# Shaping a minibinder against a dinitrogenase cofactor biosynthesis protein

The target was a dinitrogenase iron-molybdenum cofactor biosynthesis protein from Euryarchaeota, possibly one domain of it: MKICIPAKGPDSGDLVDERFGRAPYYLIHDTETGETRSYKNPAAEAMGGVGPRAAQFLLDHDVNILVAARVGGNALEALKAGGITILLSEETGGTVREAITAASGGRLREQ

The starting binder had 65 residues: SIILSDEELLALQRAVMKAMTPSEAIEPLREIRARIKLKETRIEFDSLLVAWVFENGPGGPDDDQ

Folding the sequences together gives this model.
Amino acid sequence: MKICIPAKGPDSGDLVDERFGRAPYYLIHDTETGETRSYKNPAAEAMGGVGPRAAQFLLDHDVNILVAARVGGNALEALKAGGITILLSEETGGTVREAITAASGGRLREQ
Amino acid sequence: SIILSDEELLALQRAVMKAMTPSEAIEPLREIRARIKLKETRIEFDSLLVAWVFENGPGGPDDDQ
């Protein structure tokens, strides 16, 4: 199962970013292997098309769970139709590691 | 047919997208996607899905979250 956390930096100790589409990094944690990979978000630097670019990225990386602030609009519909569960981050100042633990422990509300 | 090929699943995707709005199509499309066997087909499905939702959804074509 793959959990994606939008992040302000490339490491699990970096803070979660409240922005889904324009976060500078996505960290993807695989619960089966225990590995976390970081990716520079290609949409963060785009002049437009941020929503579709971000949604496509998550789908292309086989993401199952996104931990973020509320997602709205067309991105929400695309992610849900693509089988991605959105869990709400209650702690905007927390680290990626903490968000992974909370999501895995069932402590986050589903959007 | 209960068992559909990946090509038949893409055809079903297109039929759903023709007949429904993005909001109505969420559950049908999720179910179709879950049945796709080949990663290449899933990538094609996802590309069509994203393009269609952002052109036809209630938000603008490029809504920024």

The site centred on two helical stretches of the target, Val50 to Asp60 and Gly73 to Gly82. Small glycines and alanines lay among polar side chains there, with Arg22 and Asp62 on flanking loops. The binder met this surface with its second and third helices and its C-terminal loop.

The structures and binding outcomes were all computed, and none was measured. Each step made substitutions in the template, the best design up to that point, and was compared with it.

## The tail and the acidic edge

The first step, P61K, replaced a proline in the binder's tail that had no lasting contact with the target. It came out behind in the prediction. The lysine found no partner either, and although the third helix gained contacts, binder Ser23 and Ile26 lost their hold on target Glu77 and Lys80. The proline may have helped shape the loop, but the contacts left the cause unclear.

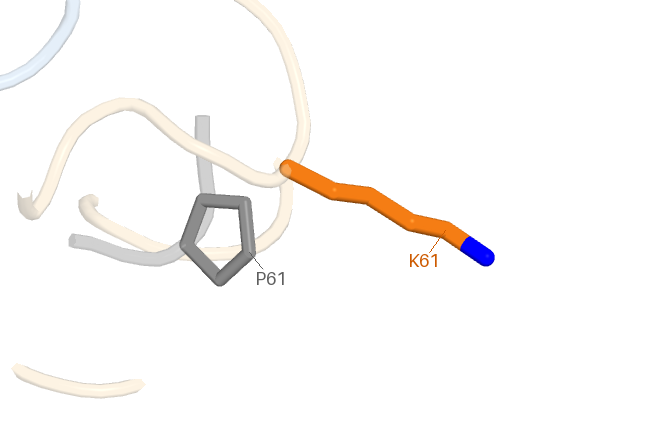
P61K, with no target residue near enough to draw; close-ups show the old side chain in gray, the new in orange and target residues in blue. Dashes in these pictures mark polar contacts in a single prediction; some don't hold up in repeat predictions, and the text doesn't count them.

Next came R30V/D46S/D62E/D64N. Binder Arg30 had hydrogen-bonded to the target backbone at Lys80 and Ala81, Asp46 lay against target Leu59, Asp64 paired with target Arg22, and the binder's Asp62 was free. The variant was far inferior by the score, and no reliable complex emerged. Losing both the arginine and a salt bridge could have been responsible.

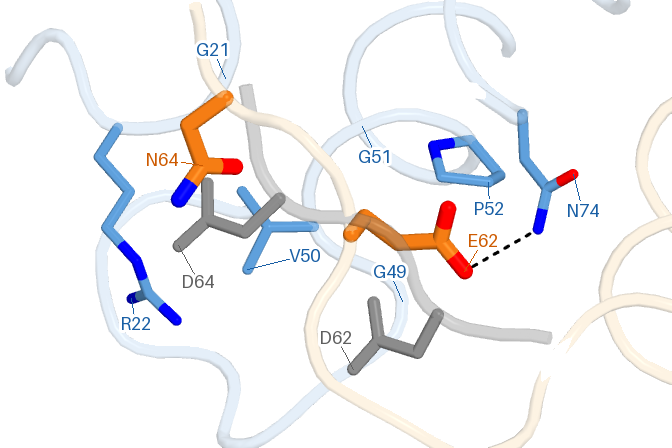
D64N and D62E, with target residues including Arg22, Val50 and Asn74.

S23K/I43E/D46N changed a binder serine that hydrogen-bonded to target Glu77, an unengaged isoleucine, and the aspartate lying near target Asp60. It was predicted to improve binding and became the template. Binder Asn46 hydrogen-bonded to target Asp60 and the Leu59 backbone, so a neutral amide had plausibly turned repulsion into attraction. However, binder Glu43 brought another negative charge beside that aspartate, Lys23 only grazed target Glu77, and the three effects could not be separated.

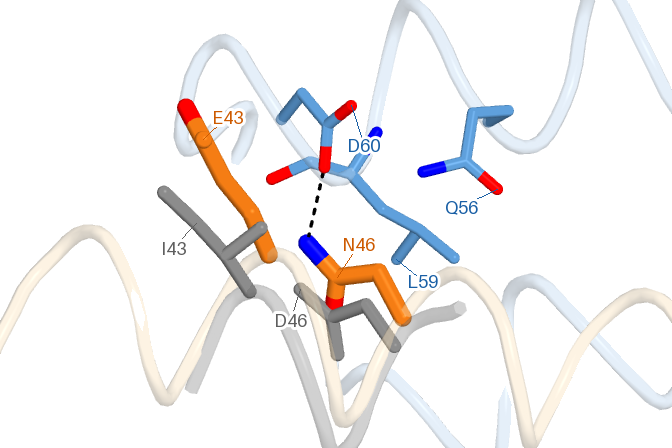
D46N and I43E beside target Gln56, Leu59 and Asp60.

## The third helix and its neighbours

Binder Val53 rested on target Asn74 and Ala78, and the following step made V53Y alone. The design was predicted to bind more tightly, and the tyrosine was carried forward. Its ring lay across target Glu77, Ala78 and Ala81, while binder Ile26, Arg30 and Pro58 each gained a contact. Alanines leave a helix face shallow and open, and the aromatic ring probably covered more of it than valine could.

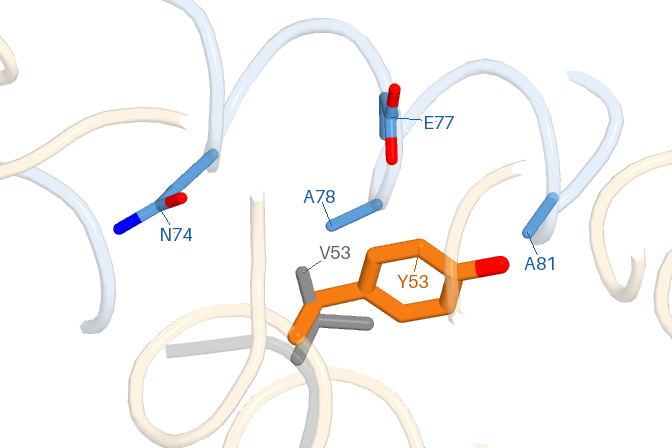
V53Y with target Asn74, Glu77, Ala78 and Ala81.

L38N altered a binder loop residue that stood clear of the target. The prediction hardly moved, and the template stayed. The asparagine was equally uninvolved, which suggested that this position mattered little to the interface.

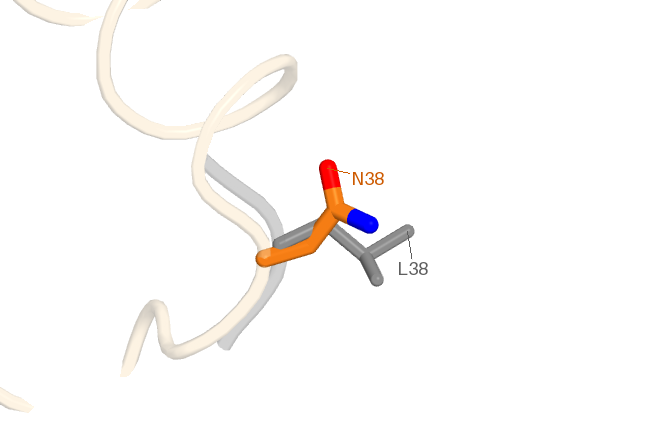
L38N, with no target residue close enough to be shown.

In I26L/R42V/F54I/D63S, binder Ile26 had touched target Glu77 and Lys80, Arg42 had paired with target Asp62, and Asp63 had brushed target Gly51. Binder Phe54 had covered target Gly51, Pro52, Asn74 and Ala75. The combination fell far behind in the prediction. Leu26 still packed on the target and Ser63 remained marginal, but Val42 made no contact and Ile54 reached only target Pro52. The lost salt bridge and the lost ring, which had spanned both target helices, were the likeliest causes.

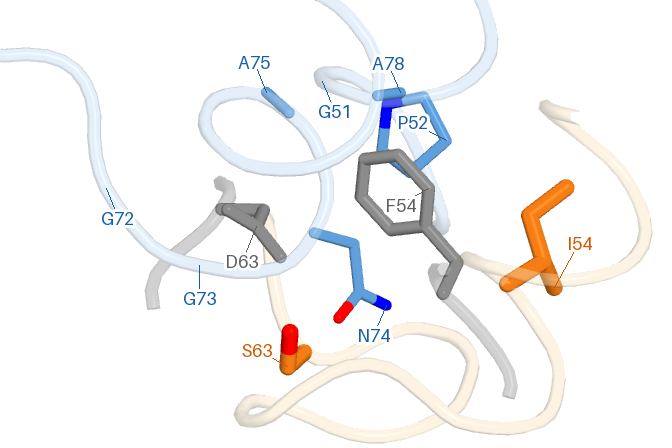
F54I and D63S among target residues including Gly51, Pro52, Asn74 and Ala75.

R30K/R42Q/L49F/D62L replaced the binder arginines at target Ala81 and Asp62, a leucine packed on target Ala81, and a tail aspartate skimming target Gly73. It was predicted to impair binding severely, and the binder could not be placed with confidence. Glutamine lacks the charge for a salt bridge, and phenylalanine may have been too bulky beside binder Tyr53, though neither idea was tested alone.

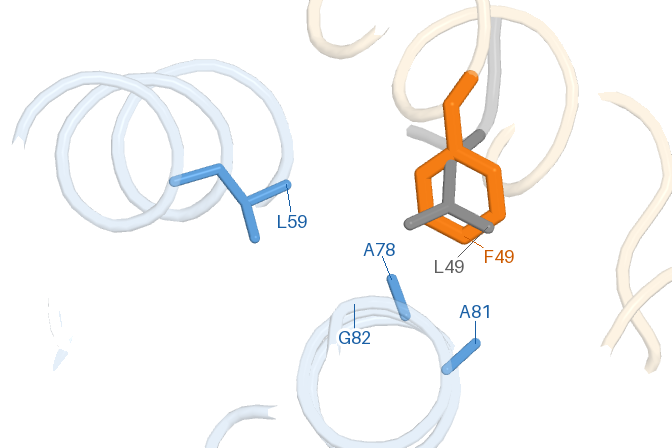
L49F with target Leu59, Ala78, Ala81 and Gly82.

K23S/I36L/Y53V restored two starting residues and changed a noncontacting loop isoleucine. Binder Lys23 had been marginal at target Glu77, whereas Tyr53 covered target Glu77, Ala78 and Ala81. This version was inferior by the score. Ser23 regained its hydrogen bond to the glutamate and Leu36 touched nothing, but Val53 drew back to target Asn74 and Ala78. The recovered bond apparently did not make up for the missing ring.

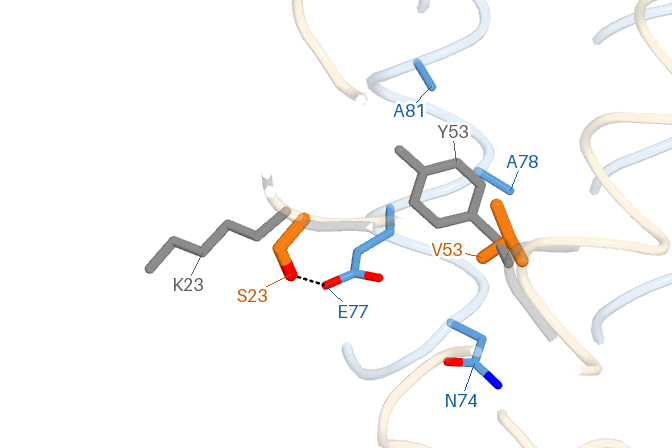
Y53V and K23S with target Asn74, Glu77, Ala78 and Ala81.

E43D/L49H/V50Y/F54L reworked the binder's third helix. Glu43 had sat near target Asp60, Leu49 on target Ala81, Val50 on target Pro52 and Ala55, and Phe54 between the target helices. Predicted binding was much weaker, with no dependable binding mode. Making one buried side chain more polar, a second larger and a third smaller probably spoiled the fit of the hydrophobic face.

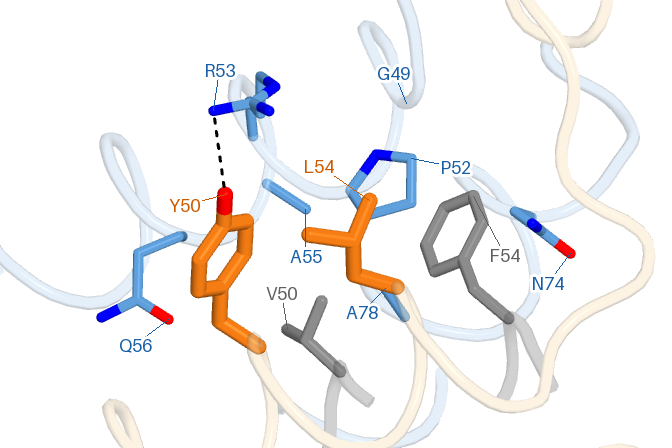
V50Y and F54L with target residues including Pro52, Ala55, Gln56 and Asn74.

## The rim and the end of the target helix

E44L/N56K/P61K/D62E involved three binder residues without steady contacts and the aspartate that skimmed target Gly73. It came out level with the template and was not kept. None of the new side chains engaged the target, although binder Arg33 gained a salt bridge to target Asp62. Lysine at position 61 was thus tolerated in this setting, so the proline was not indispensable.

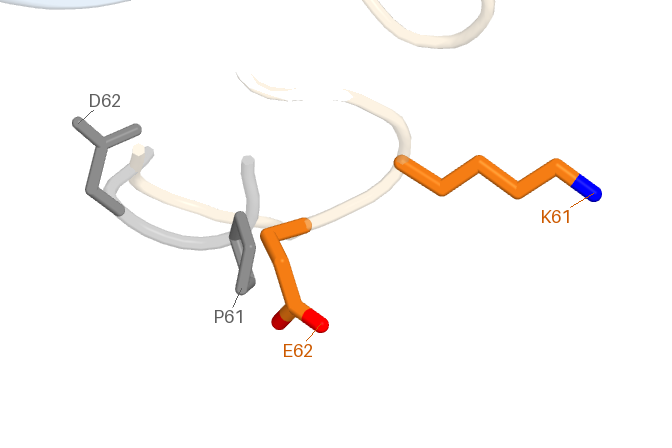
D62E and P61K, with the old binder laid onto the new pose and no target residue within drawing range.

P22Y/R30Y/R42M removed a binder proline at the fringe of target Glu77, the arginine lying over target Ala81 and Gly83, and the arginine paired with target Asp62. The prediction put it far behind and gave no trustworthy arrangement. Methionine could not keep the salt bridge, and a rigid ring may have suited the end of the target helix less well than a flexible arginine.

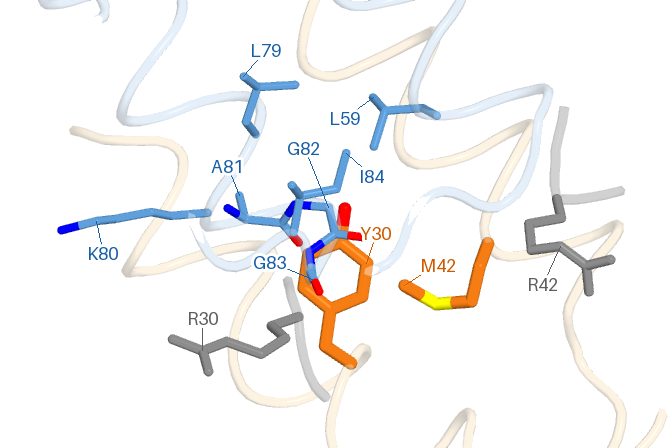
R30Y and R42M laid onto the earlier design's pose, with target residues including Leu59, Lys80, Ala81 and Gly83.

I36L/L38G/Y53V combined two binder loop positions away from the target with the tyrosine that spanned target Glu77 to Ala81. It was predicted to bind more weakly. The loop residues stayed out of contact, while Val53 touched target Asn74, Glu77 and Ala78 but fell short of Ala81. New hydrogen bonds from the tail to target Asn74 did not compensate, which again pointed to the ring's reach.

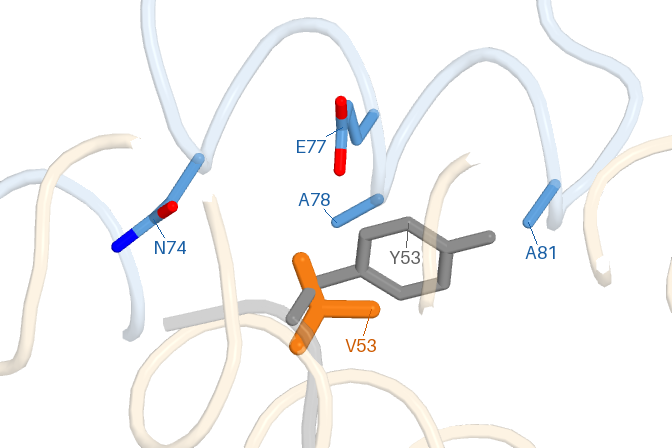
Y53V against target Asn74, Glu77, Ala78 and Ala81.

Binder Arg30, at target Ala81 and Gly83, changed again in R30Y/E43L/S47P, along with Glu43 near target Asp60 and Ser47, which hydrogen-bonded to target Gln56. The result was markedly inferior by the score, and its placement was uncertain. A mid-helix proline lacks a backbone hydrogen-bond donor and may have distorted the binding helix, so the arginine's loss was only one candidate.

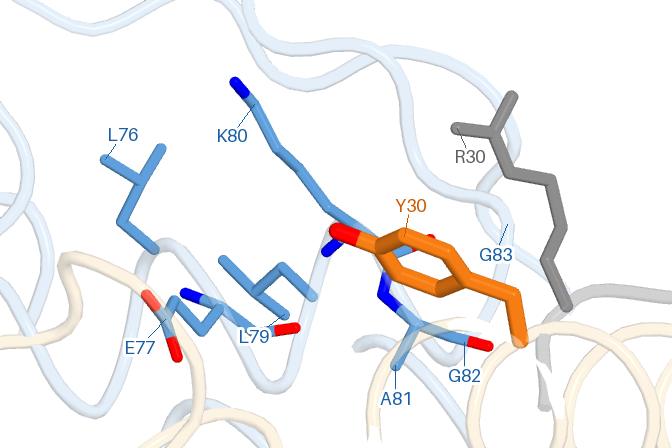
R30Y laid onto the earlier design's pose, with target residues including Lys80, Ala81, Gly82 and Gly83.

The next step was R33K/K39Y/Y53W. Binder Arg33 had bridged the target backbone at Leu59 and Gly82, Lys39 had grazed target Asp60 and Asp62, and Tyr53 lay over the target alanines. Binding was predicted to suffer greatly, and no convincing complex formed. Lysine may have been unable to span both backbone sites as arginine did, or tryptophan may have outgrown the space.

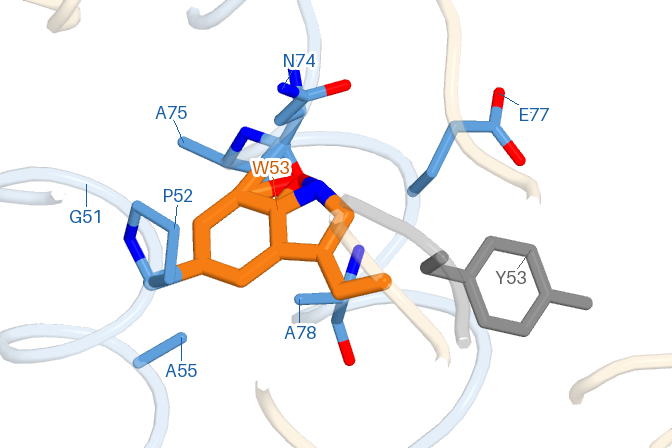
Y53W with target residues including Pro52, Asn74, Glu77 and Ala78.

## The salt bridge and the loop at target Asn74

R42K, on its own, changed the binder's partner for target Asp62. Predicted binding was essentially unchanged, and the template was retained. Lysine kept the salt bridge, suggesting that either positive side chain could serve.

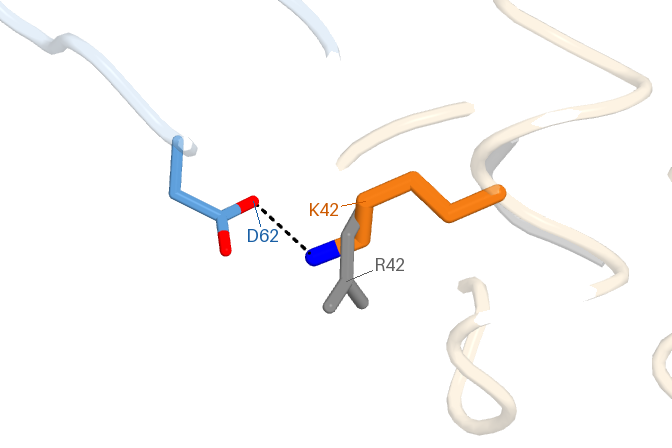
R42K beside target Asp62.

I2P/R42K/E44L/G59D joined that substitution to two at noncontacting positions and one at binder Gly59, whose backbone hydrogen-bonded to target Asn74. It came out ahead in the prediction and became the template. Binder Asp59 kept the backbone bond, packed on target Asn74 and added a hydrogen bond to the target Gly73 backbone. Lys42 held its salt bridge, while Pro2 and Leu44 made no contact. Backbone amides at the start of a helix often welcome a carboxylate, making Asp59 the likeliest contributor, although it was never isolated.

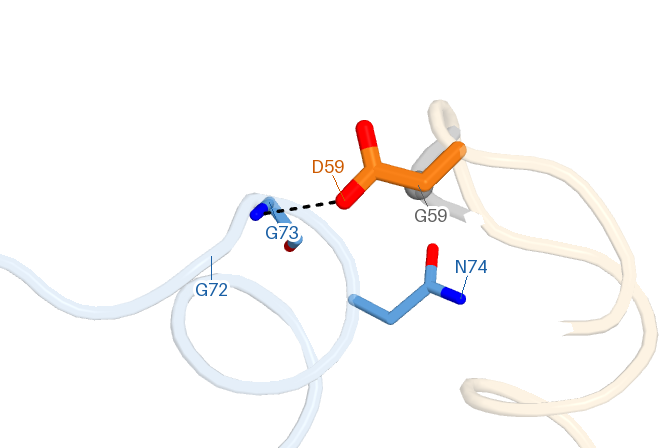
G59D with target Gly72, Gly73 and Asn74.

P22V/L29D/D62N changed binder residues that only lightly touched target Glu77, Ala81 and Asn74, respectively. It was predicted to bind far more weakly, without a credible docked position. Such faint contacts did not explain the drop, though an aspartate in place of Leu29 may have disturbed the binder's own hydrophobic packing.

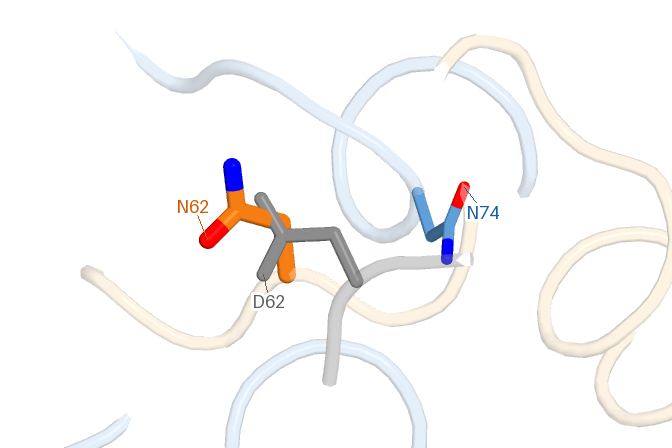
D62N near target Asn74.

## What the target wanted

The best design carried I2P/S23K/R42K/I43E/E44L/D46N/V53Y/G59D. It was far superior to the start by the score, and its modelled interface was confident.

Its sequence was: SPILSDEELLALQRAVMKAMTPKEAIEPLREIRARIKLKETKELFNSLLVAWYFENGPDGPDDDQ

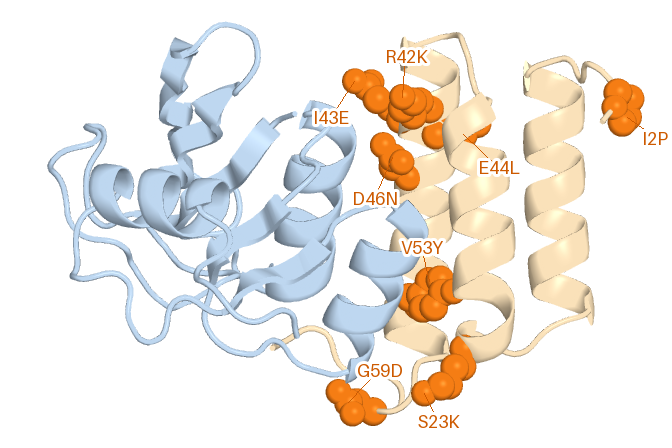
The final complex, with the target in pale blue, the binder in pale orange and the side chains that differ from the start as orange spheres.

The predictions favored aromatic cover for the target's small residues: binder Tyr53 over target Glu77, Ala78 and Ala81, and binder Phe54 between target Pro52 and Ala75, with aliphatic Ile26, Leu49 and Val50 alongside. Tyrosine over valine at position 53 was the best-supported preference.

Around that core, they favored polar groups matched to the target's acids and exposed backbone. These were arginine or lysine at binder position 42 for target Asp62, a neutral amide at 46 for target Asp60, arginines at 30 and 33 near target Ala81 and Gly82, and aspartate at 59 for target Gly73 and Asn74.

The changes to avoid, by the same predictions, were shrinking either aromatic, removing the positive charge at 42, replacing Arg30 or Arg33, putting proline in the third helix, and making Leu29 or Leu49 polar. Those warnings came from combined substitutions, so each was less certain individually.